Antibody Fv variants against a SnoaL-like domain-containing protein

The starting design is an antibody Fv that sits against a SnoaL-like domain-containing protein using both its heavy chain (HC) and its light chain (LC). All structures and binding outcomes described here are predicted, and none is measured.

Target sequence: MIKREKAIQNYIDGYNQFDIDKMVSDFEEAIIFENIQGGETNMSLTGLTSFKQQAEQAKAYFSSRTQSITSFKHFENETEIEINYFAVLGIDFPNGLKKGQELNLKGKSIFEFSGDKISKLTDIS

Starting design: VH: QVQLVQSGAEVKKPGASVKVSCKASGYNFLDGYINWMRQAPGQGLEWMGWILPDKGVPTYADKFQGRVTFTLDTSISTAYMELSRLRSDDTAVYYCARMPKLEDHYVVAYWGQGTLVTVSS VL: DVVMTQSPLSLPVTLGQPASISCRSSQSPSNPMNKPHYHWYLQKPGQSPQLLIYLTSNRASGVPDRFSGSGSGTDFTLKISRVEAEDVGVYYCMQTGTLSSTFGQGTKLEIK

In silico complex, binder last:
Amino acid sequence: MIKREKAIQNYIDGYNQFDIDKMVSDFEEAIIFENIQGGETNMSLTGLTSFKQQAEQAKAYFSSRTQSITSFKHFENETEIEINYFAVLGIDFPNGLKKGQELNLKGKSIFEFSGDKISKLTDIS
Amino acid sequence: QVQLVQSGAEVKKPGASVKVSCKASGYNFLDGYINWMRQAPGQGLEWMGWILPDKGVPTYADKFQGRVTFTLDTSISTAYMELSRLRSDDTAVYYCARMPKLEDHYVVAYWGQGTLVTVSS
Amino acid sequence: DVVMTQSPLSLPVTLGQPASISCRSSQSPSNPMNKPHYHWYLQKPGQSPQLLIYLTSNRASGVPDRFSGSGSGTDFTLKISRVEAEDVGVYYCMQTGTLSSTFGQGTKLEIK
């Protein structure tokens, strides 16, 4: 429980610092990542290499980004967190979002564990 | 006047790679996105991803992550798509397309002529 | 994955009659980052696709006014008020999201 919260906080700190190696330091090699928006999975990645490639690319999407954990909810093999998400966009996006625009979002992330390592991460917004 | 001219048809064996070029003219190459799509024979359109020429920032559809690479040569206004570890089901016509800004949004509007890539043993 | 579902998939139409094609997105908007937009394309036989309608209802340059688009939420419609012989081809709806795009399966329009 305390170990899970430390691993999750380390991931969040890495995200906020644009530090991909820190983000994945507690990931299994076979990590599964899913992103769900509006009830639909719009990204699904398998393996540490694919995750890191996407994470490196995503750094350019933002000039700054901050996830703040507002709650933890622990289960047998997973932990859910609720987050507040603040970001400033680093590029224009095809859907009309503009470089320099601020975003304030609420979201949820689900971390599944295998021992002390994260085996699956699901982001929901 | 916007024109996207793609490289010619290719025949490849399974396991090889292919690199398709897309030369743009008639607009500022740094304005907007270049998208890549493909269409297998008799099938629908499939989006592969986009690249933002101004920043060199690519995004790939999940299905192609790890196998496709988008690159640019801005000095000759040319985009490239490279697909590796080809399989027979990668046989398709590959399209590049310009995604200009229309009414504050980006919309795929101008398409290249397509490049047939045939993957067969 | 986001799925764009078109109906019908095959559309035989008598010349001069109206035609209608529906498109439904599996994705609902949920936040400012998730604001998808919808477009329509025609691929005539042997040609590259061409833009017909963008942002639900705007006709692209050079598209005749017999083509119109409408919709809201996740349900979208392309209408042709009077089908002409040059309208034969496959019609695709497309969703553009923040980072990704998805095409519908296509609707093949034929003159019967």
């Amino acid at each position: 429980m305390i170990k899970r919260e430390k691993a999750i906080q380390n991931y969040i700190d890495g995200y906020n610092q644009f530090d991909i190696d820190k983000m994945v330091s507690d990931f299994e090699e076979a990590i599964i990542f899913e992103n769900i928006q509006g009830g639909e999975t719009n990204m699904s990645l398998t393996g540490l290499t694919s995750f890191k490639q996407q994470a490196e690319q995503a750094k350019a999407y933002f000039s700054s980004r901050t996830q703040s954990i507002t709650s933890f909810k622990h289960f047998e093999n997973e932990t859910e967190i609720e987050i507040n998400y603040f970001a400033v966009l680093g590029i224009d996006f095809p859907n009309g979002l503009k470089k320099g625009q601020e975003l304030n979002l609420k979201g949820k992330s689900i971390f599944e564990f295998s021992g002390d390592k994260i085996s699956k991460l699901t982001d929901i917004s | 006047q916007v024109q996207l001219v793609q490289s010619g048809a290719e025949v490849k064996k399974p396991g090889a790679s292919v690199k398709v070029s897309c030369k743009a003219s008639g607009y500022n190459f740094l304005d907007g996105y270049i998208n890549w799509m493909r269409q297998a024979p008799g099938q629908g359109l499939e989006w592969m991803g986009w690249i933002l020429p101004d920043k060199g920032v690519p995004t790939y559809a999940d299905k192609f992550q790890g196998r496709v690479t988008f690159t640019l040569d801005t000095s000759i206004s040319t985009a490239y798509m490279e697909l590796s570890r080809l399989r027979s089901d990668d046989t398709a016509v590959y399209y590049c397309a310009r995604m200009p800004k229309l009414e504050d949004h980006y919309v795929v509007a101008y398409w290249g002529q397509g490049t047939l890539v045939t993957v067969s043993s | 994955d986001v799925v764009m579902t078109q109906s019908p998939l095959s559309l035989p139409v008598t010349l001069g009659q109206p035609a209608s094609i529906s498109c439904r997105s599996s994705q609902s908007p949920s936040n400012p980052m998730n604001k998808p937009h919808y477009h329509w394309y025609l691929q005539k036989p042997g040609q590259s696709p061409q833009l017909l309608i963008y942002l639900t209802s705007n006709r692209a340059s050079g598209v005749p006014d017999r083509f119109s688009g409408s919709g809201s939420g996740t349900d979208f419609t392309l209408k042709i008020s009077r089908v002409e012989a040059e309208d034969v081809g496959v019609y695709y709806c497309m969703q553009t999201g923040t980072l990704s795009s998805t095409f519908g399966q296509g609707t093949k329009l034929e003159i019967k």

Numbering is sequential along each chain, and residues without an HC or LC label belong to the target. The Fv surrounds the target loop from I91 to K99. HC Y33, HC W50, HC M99 and HC Y106 gather around P94, LC H37 and LC T98 hydrogen-bond to N95, and CDR-H3 forms salt bridges with D92 and K98. On one flank, CDR-H2 and the adjoining framework meet the helix bearing Q57, A60 and Y61. On another, CDR-L1 reaches the strand residues Q37, L103 and L105. Each variant is compared with its parent, the best design up to that point.

(1) LC P32I + LC T98P leaves predicted binding essentially unchanged. In CDR-L1, isoleucine rests against L97, which the original proline only grazes. In CDR-L3, the new proline gives up threonine's hydrogen bond to N95 and most of its contact with F93. A hydrophobic gain may offset these losses, or neither change may matter much. The starting design remains the parent.

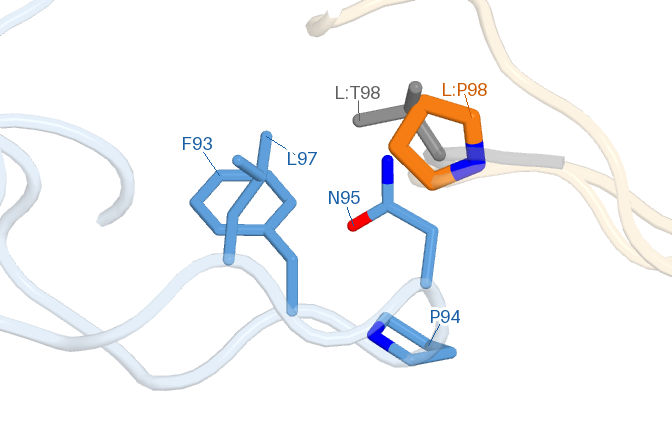
LC T98P is shown beside target F93, P94, N95 and L97, with the old side chain in gray, the new one in orange and target residues in blue. Dashes in these pictures mark polar contacts in a single prediction; some don't hold up in repeat predictions, and the text doesn't count them.

(2) With HC W50K + LC T98Y, predicted binding is weaker. The CDR-H2 lysine still touches P94 and the CDR-L3 tyrosine still touches F93, but the hydrogen bonds from LC T98 to N95 and from HC T59 to Y61 disappear. A charge beside the nonpolar P94 and a bulky ring beside F93 are both plausible costs, and the pairing cannot separate them. Neither swap is kept.

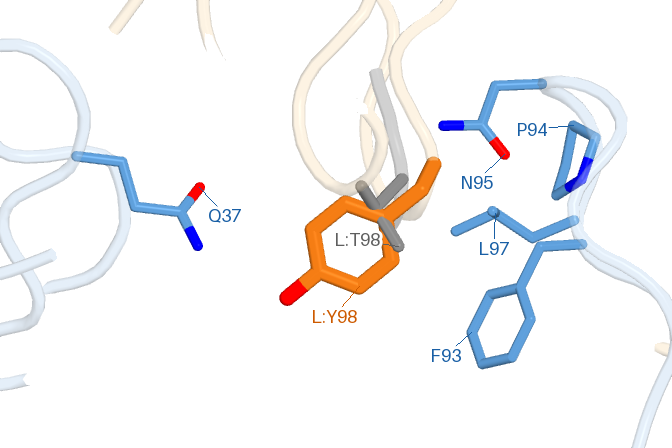
LC T98Y is shown with target Q37, F93, P94, N95 and L97.

(3) Predicted affinity increases with HC P53V + LC G97R. HC position 53, in CDR-H2, has no stable contact with the target before or after, and LC position 97, in CDR-L3, only skims P94 and N95 in either form. Elsewhere, LC N34 gains a hydrogen bond to Q37, while LC S30 loses one to S125. These contacts do not explain the gain, although replacing a proline and a glycine could alter the shapes the loops prefer. This variant becomes the parent.

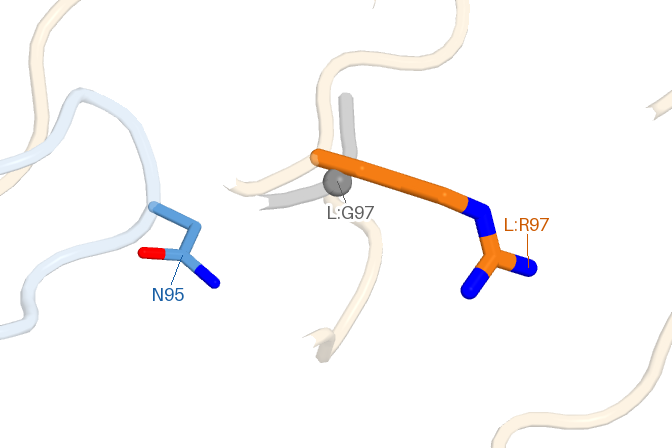
LC G97R is shown near target N95.

(4) The variant LC S30V + LC T98A is expected to be a stronger binder. Valine in CDR-L1 cannot make serine's hydrogen bond to the G38 backbone, while alanine keeps threonine's contact with F93 using a smaller side chain. LC N31 trades a hydrogen bond to S125 for contact with L105, and LC P32 settles against L97 and L103. The alanine may leave room for CDR-L1 to approach these leucines, but its effect is not isolated. Both swaps pass into the new parent.

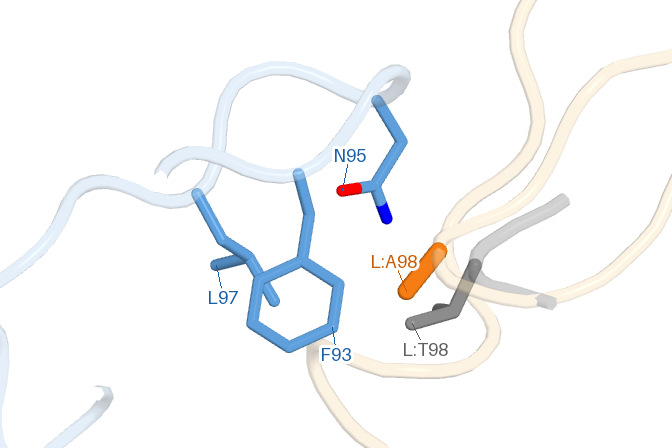
LC T98A is shown with target F93, L97 and N95.

(5) For LC R97L + LC L99G, both in CDR-L3, predicted binding is much weaker. The variant cannot be placed reliably on the target, so its contacts are unknown. In the parent, LC R97 lies at the margin of P94 and N95, whereas LC L99 nestles against the rings of Y61 and F93. Glycine removes that hydrophobic side chain and loosens the backbone, a likely cost, though losing the arginine may also contribute. The parent is retained.

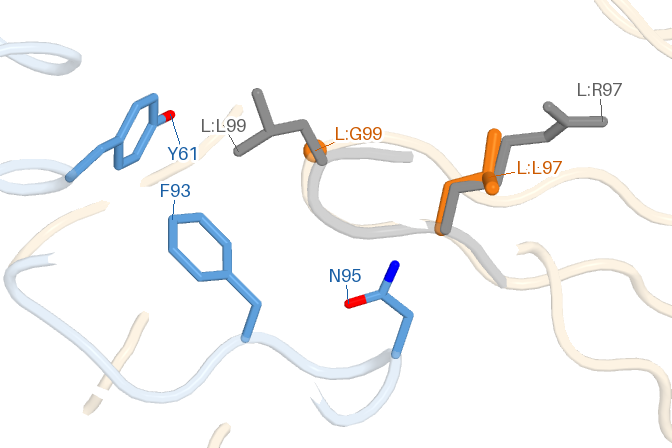
LC R97L + LC L99G is laid onto the parent's pose, beside target Y61, F93 and N95.

(6) HC W50V + LC H37S leaves predicted affinity about where it was. Neither shorter side chain holds a contact with the target: valine loses tryptophan's contact with P94, and the CDR-L1 serine loses histidine's hydrogen bond and packing at N95. HC V57 newly touches Q57, and LC P32 reaches L105. The two large residues appear dispensable here, perhaps because several others also hold P94 and N95. The swaps are not carried forward.

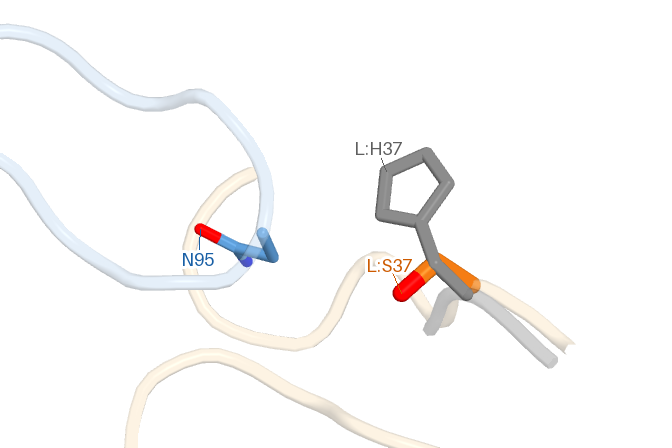
LC H37S is shown next to target N95.

(7) With HC H105S + LC R97Q, predicted binding is reduced. The CDR-H3 histidine lies against N95 and G96 and hydrogen-bonds to the N95 backbone, whereas serine hardly reaches that turn. LC Q97 gains a backbone hydrogen bond to N95, but LC P32 loses its own. Thinner coverage of the turn is a reasonable explanation, although removal of the arginine could share the blame. The parent stays.

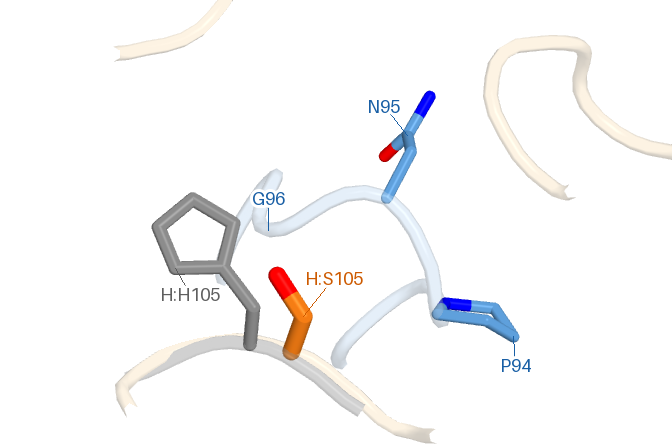
HC H105S is shown with target P94, N95 and G96.

(8) LC P32D + LC A98V is expected to give a weaker binder. The parent's proline contacts L97 and L103 and makes a backbone hydrogen bond to N95, while aspartate only brushes N95 and L97. A carboxylate probably suits this leucine patch poorly, given that isoleucine is tolerated in variant 1. Valine touches both F93 and N95, but it adds bulk, and HC contacts with A60, Q57 and M43 fall away. Both swaps are dropped.

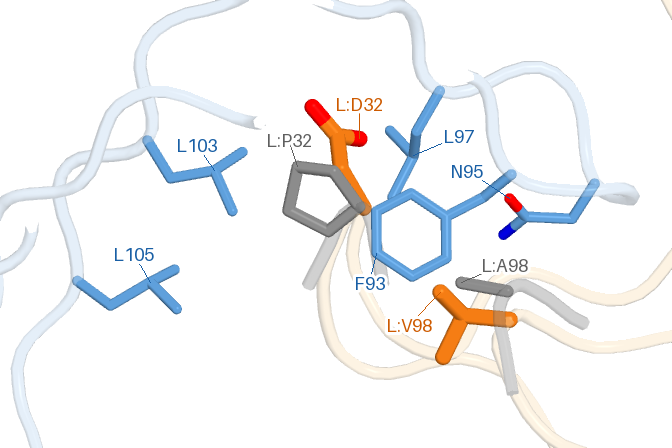
LC P32D + LC A98V is shown among target F93, N95, L97, L103 and L105.

(9) Predicted affinity decreases with HC Y33M + HC V57Q. In CDR-H1, methionine keeps the contact with P94 and adds F93, but it has no hydroxyl to bond with the D92 backbone as tyrosine does. In CDR-H2, glutamine stays against A60 and Y61 and adds a hydrogen bond to the backbone of target Q57. The lost D92 bond, or a polar group on a largely nonpolar helix surface, may outweigh these additions. The parent is unchanged.

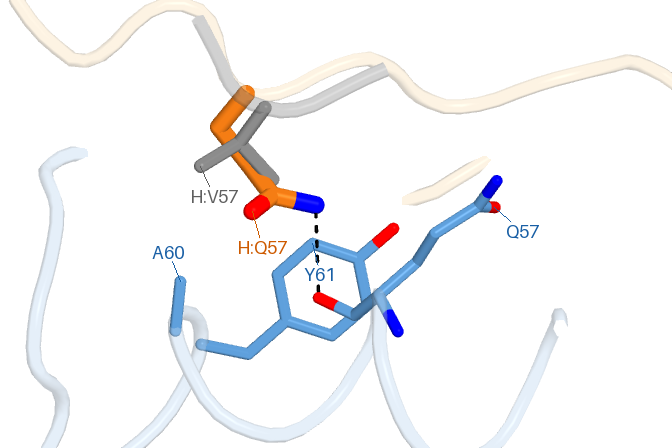
HC V57Q is shown against target Q57, A60 and Y61.

(10) For LC H37Y + LC A98T, predicted binding is weaker. Tyrosine stays against N95 without histidine's hydrogen bond, and the restored threonine loses the contact with F93. HC H105 also releases N95, and the salt bridge between HC K101 and D92 opens. Since variant 6 gives up the same LC H37 bond with no net cost, crowding around N95 by two larger side chains is a likelier cause than that bond alone. Neither swap is adopted.

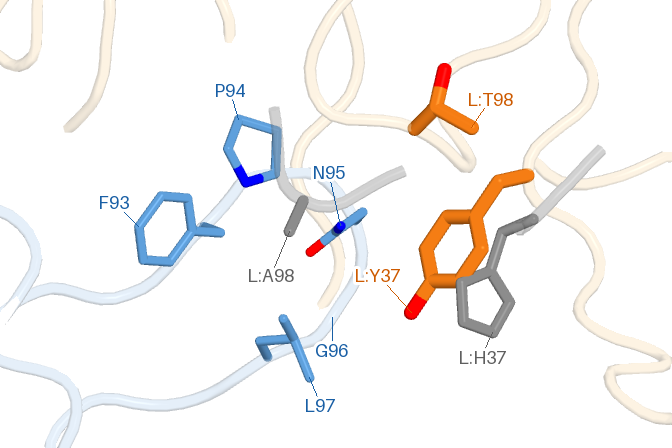
LC H37Y + LC A98T is shown with the target loop from F93 to L97.

(11) With LC Q27S + LC K35T, both in CDR-L1, predicted binding is effectively unchanged. Serine scarcely reaches E40, which glutamine contacts, suggesting that this peripheral contact contributes little. LC position 35 bonds to N95 through its backbone, so threonine preserves the interaction that lysine makes. The parent is kept.

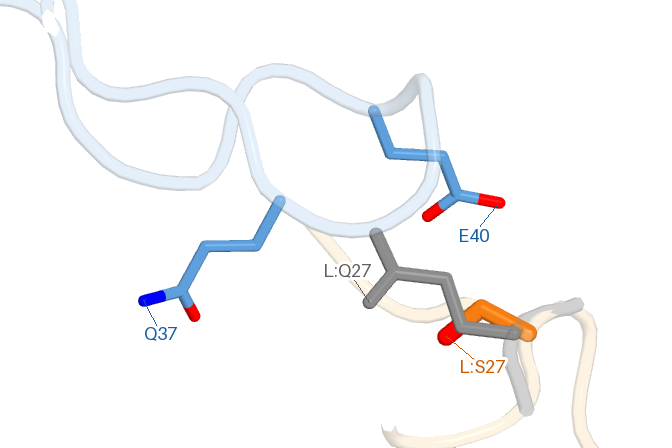
LC Q27S is shown near target Q37 and E40.

(12) Predicted affinity decreases sharply with HC Y33N + HC V57T. Asparagine loses both of tyrosine's interactions, the hydrogen bond to the D92 backbone and the ring contact with P94. Threonine, similar to valine in size but more polar, keeps A60 and loses Y61. HC H105 also loses its hydrogen bond to N95. Variant 9 changes the same positions yet preserves contact with P94 and Y61, which may explain its smaller decline. These swaps are discarded.

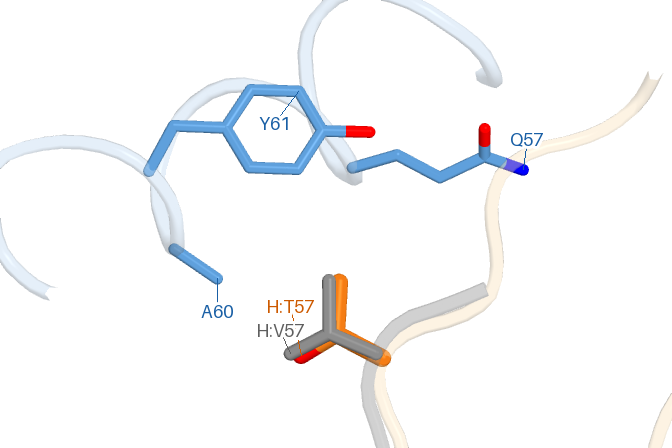
HC V57T is shown beside target Q57, A60 and Y61.

(13) With HC P58T + LC V30S, predicted binding is improved. The CDR-H2 proline simply leans on Q57, whereas threonine hydrogen-bonds to it through its side chain and to both Q57 and Y61 through its backbone. Nearby, HC V57, HC Y60 and HC Q65 gain contacts with I91, Q53 and S50, respectively, although HC K101 loses its salt bridge to D92. The LC swap restores the starting serine, which here only grazes Q37 and G38. The contacts suggest a closer polar fit to the helix, though neither swap is tested alone. This variant becomes the parent.

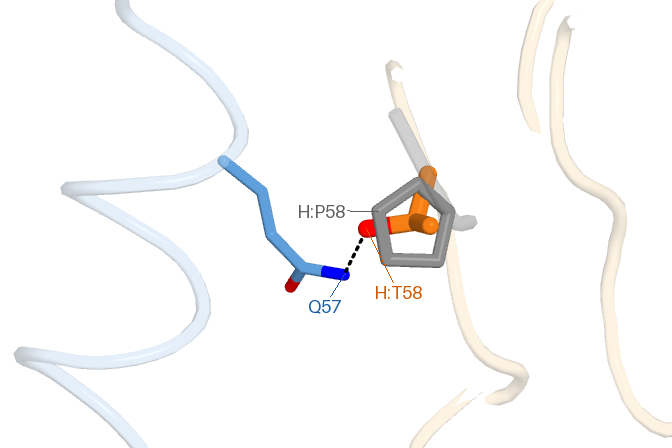
HC P58T is shown with target Q57.

(14) HC V57I + HC T59F, both in CDR-H2, is expected to be a weaker binder. Isoleucine meets A60, Y61 and I91 just as valine does. Phenylalanine replaces threonine's hydrogen bond to Y61 with nonpolar contact, and the intervening HC T58 loses its bonds to Q57. The added bulk may disturb the fit to the helix by more than renewed CDR-H3 contacts with D92 can repay. The parent stands.

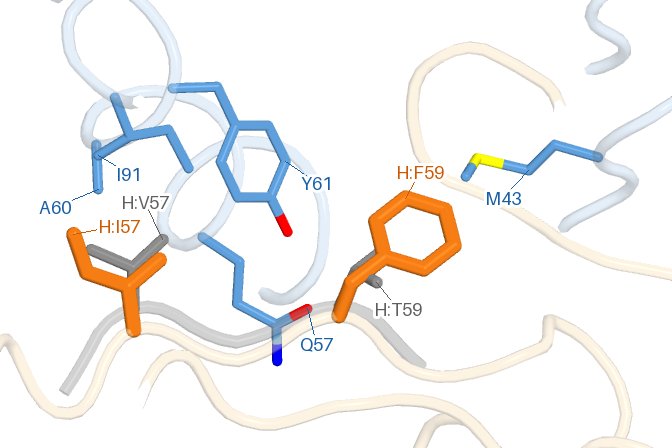
HC V57I + HC T59F is shown with target M43, Q57, A60, Y61 and I91.

(15) For HC Y33N + LC N31I, predicted binding is reduced. Asparagine again loses hold of D92 and P94. The CDR-L1 isoleucine keeps L105 and adds Q37, and LC Q27 gains a hydrogen bond to E40, but these gains apparently do not compensate. Every variant that replaces HC Y33 fares worse whatever its partner swap, which implicates the tyrosine. Neither swap is retained.

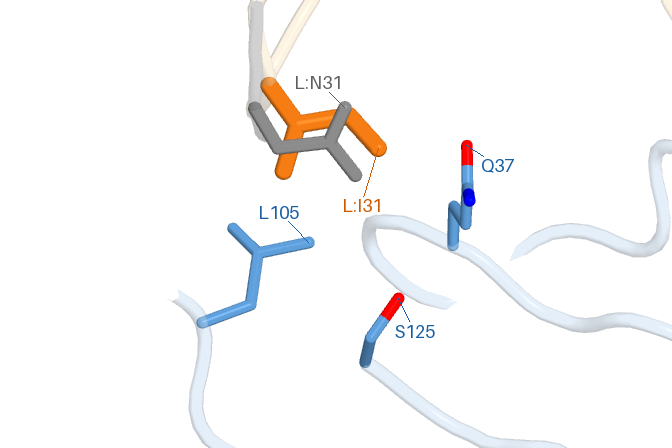
LC N31I is shown with target Q37, L105 and S125.

The best design overall is variant 13, which differs from the start by HC P53V + HC P58T + LC G97R + LC T98A. Its predicted binding is much stronger than that of the starting design, and its interface is modelled with confidence.

Final design: VH: QVQLVQSGAEVKKPGASVKVSCKASGYNFLDGYINWMRQAPGQGLEWMGWILVDKGVTTYADKFQGRVTFTLDTSISTAYMELSRLRSDDTAVYYCARMPKLEDHYVVAYWGQGTLVTVSS VL: DVVMTQSPLSLPVTLGQPASISCRSSQSPSNPMNKPHYHWYLQKPGQSPQLLIYLTSNRASGVPDRFSGSGSGTDFTLKISRVEAEDVGVYYCMQTRALSSTFGQGTKLEIK

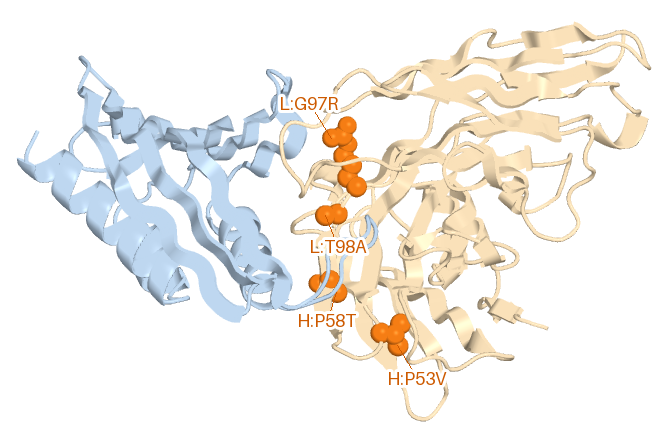
The whole final complex is shown with the target in pale blue, the binder in pale orange and the side chains that differ from the start as orange spheres.

The predictions favor a binder that encloses the target loop around P94 and N95 while also gripping the neighboring helix. Because all swaps come in pairs, preferences at single positions are inferred. At the loop, they point to tyrosine at HC 33, offering a ring to P94 and a hydroxyl to the D92 backbone, and to histidine at HC 105, covering N95 and G96. Nonpolar side chains suit LC 99, against Y61 and F93, and LC 32, against L97 and L103, while a small alanine suits LC 98. At the helix, the favored arrangement is a compact hydrophobic residue at HC 57 followed by hydrogen-bonding threonines at HC 58 and HC 59. HC V53 and LC R97 accompany a predicted gain without a clear contact to explain it.

Smaller side chains are tolerated at HC 50, LC 27, LC 35 and LC 37. The predictions disfavor variants that strip HC Y33, HC H105 or LC L99 of their contacts, put a charge at HC 50 or LC 32, make HC 57 polar, or add bulk around N95 or against the helix.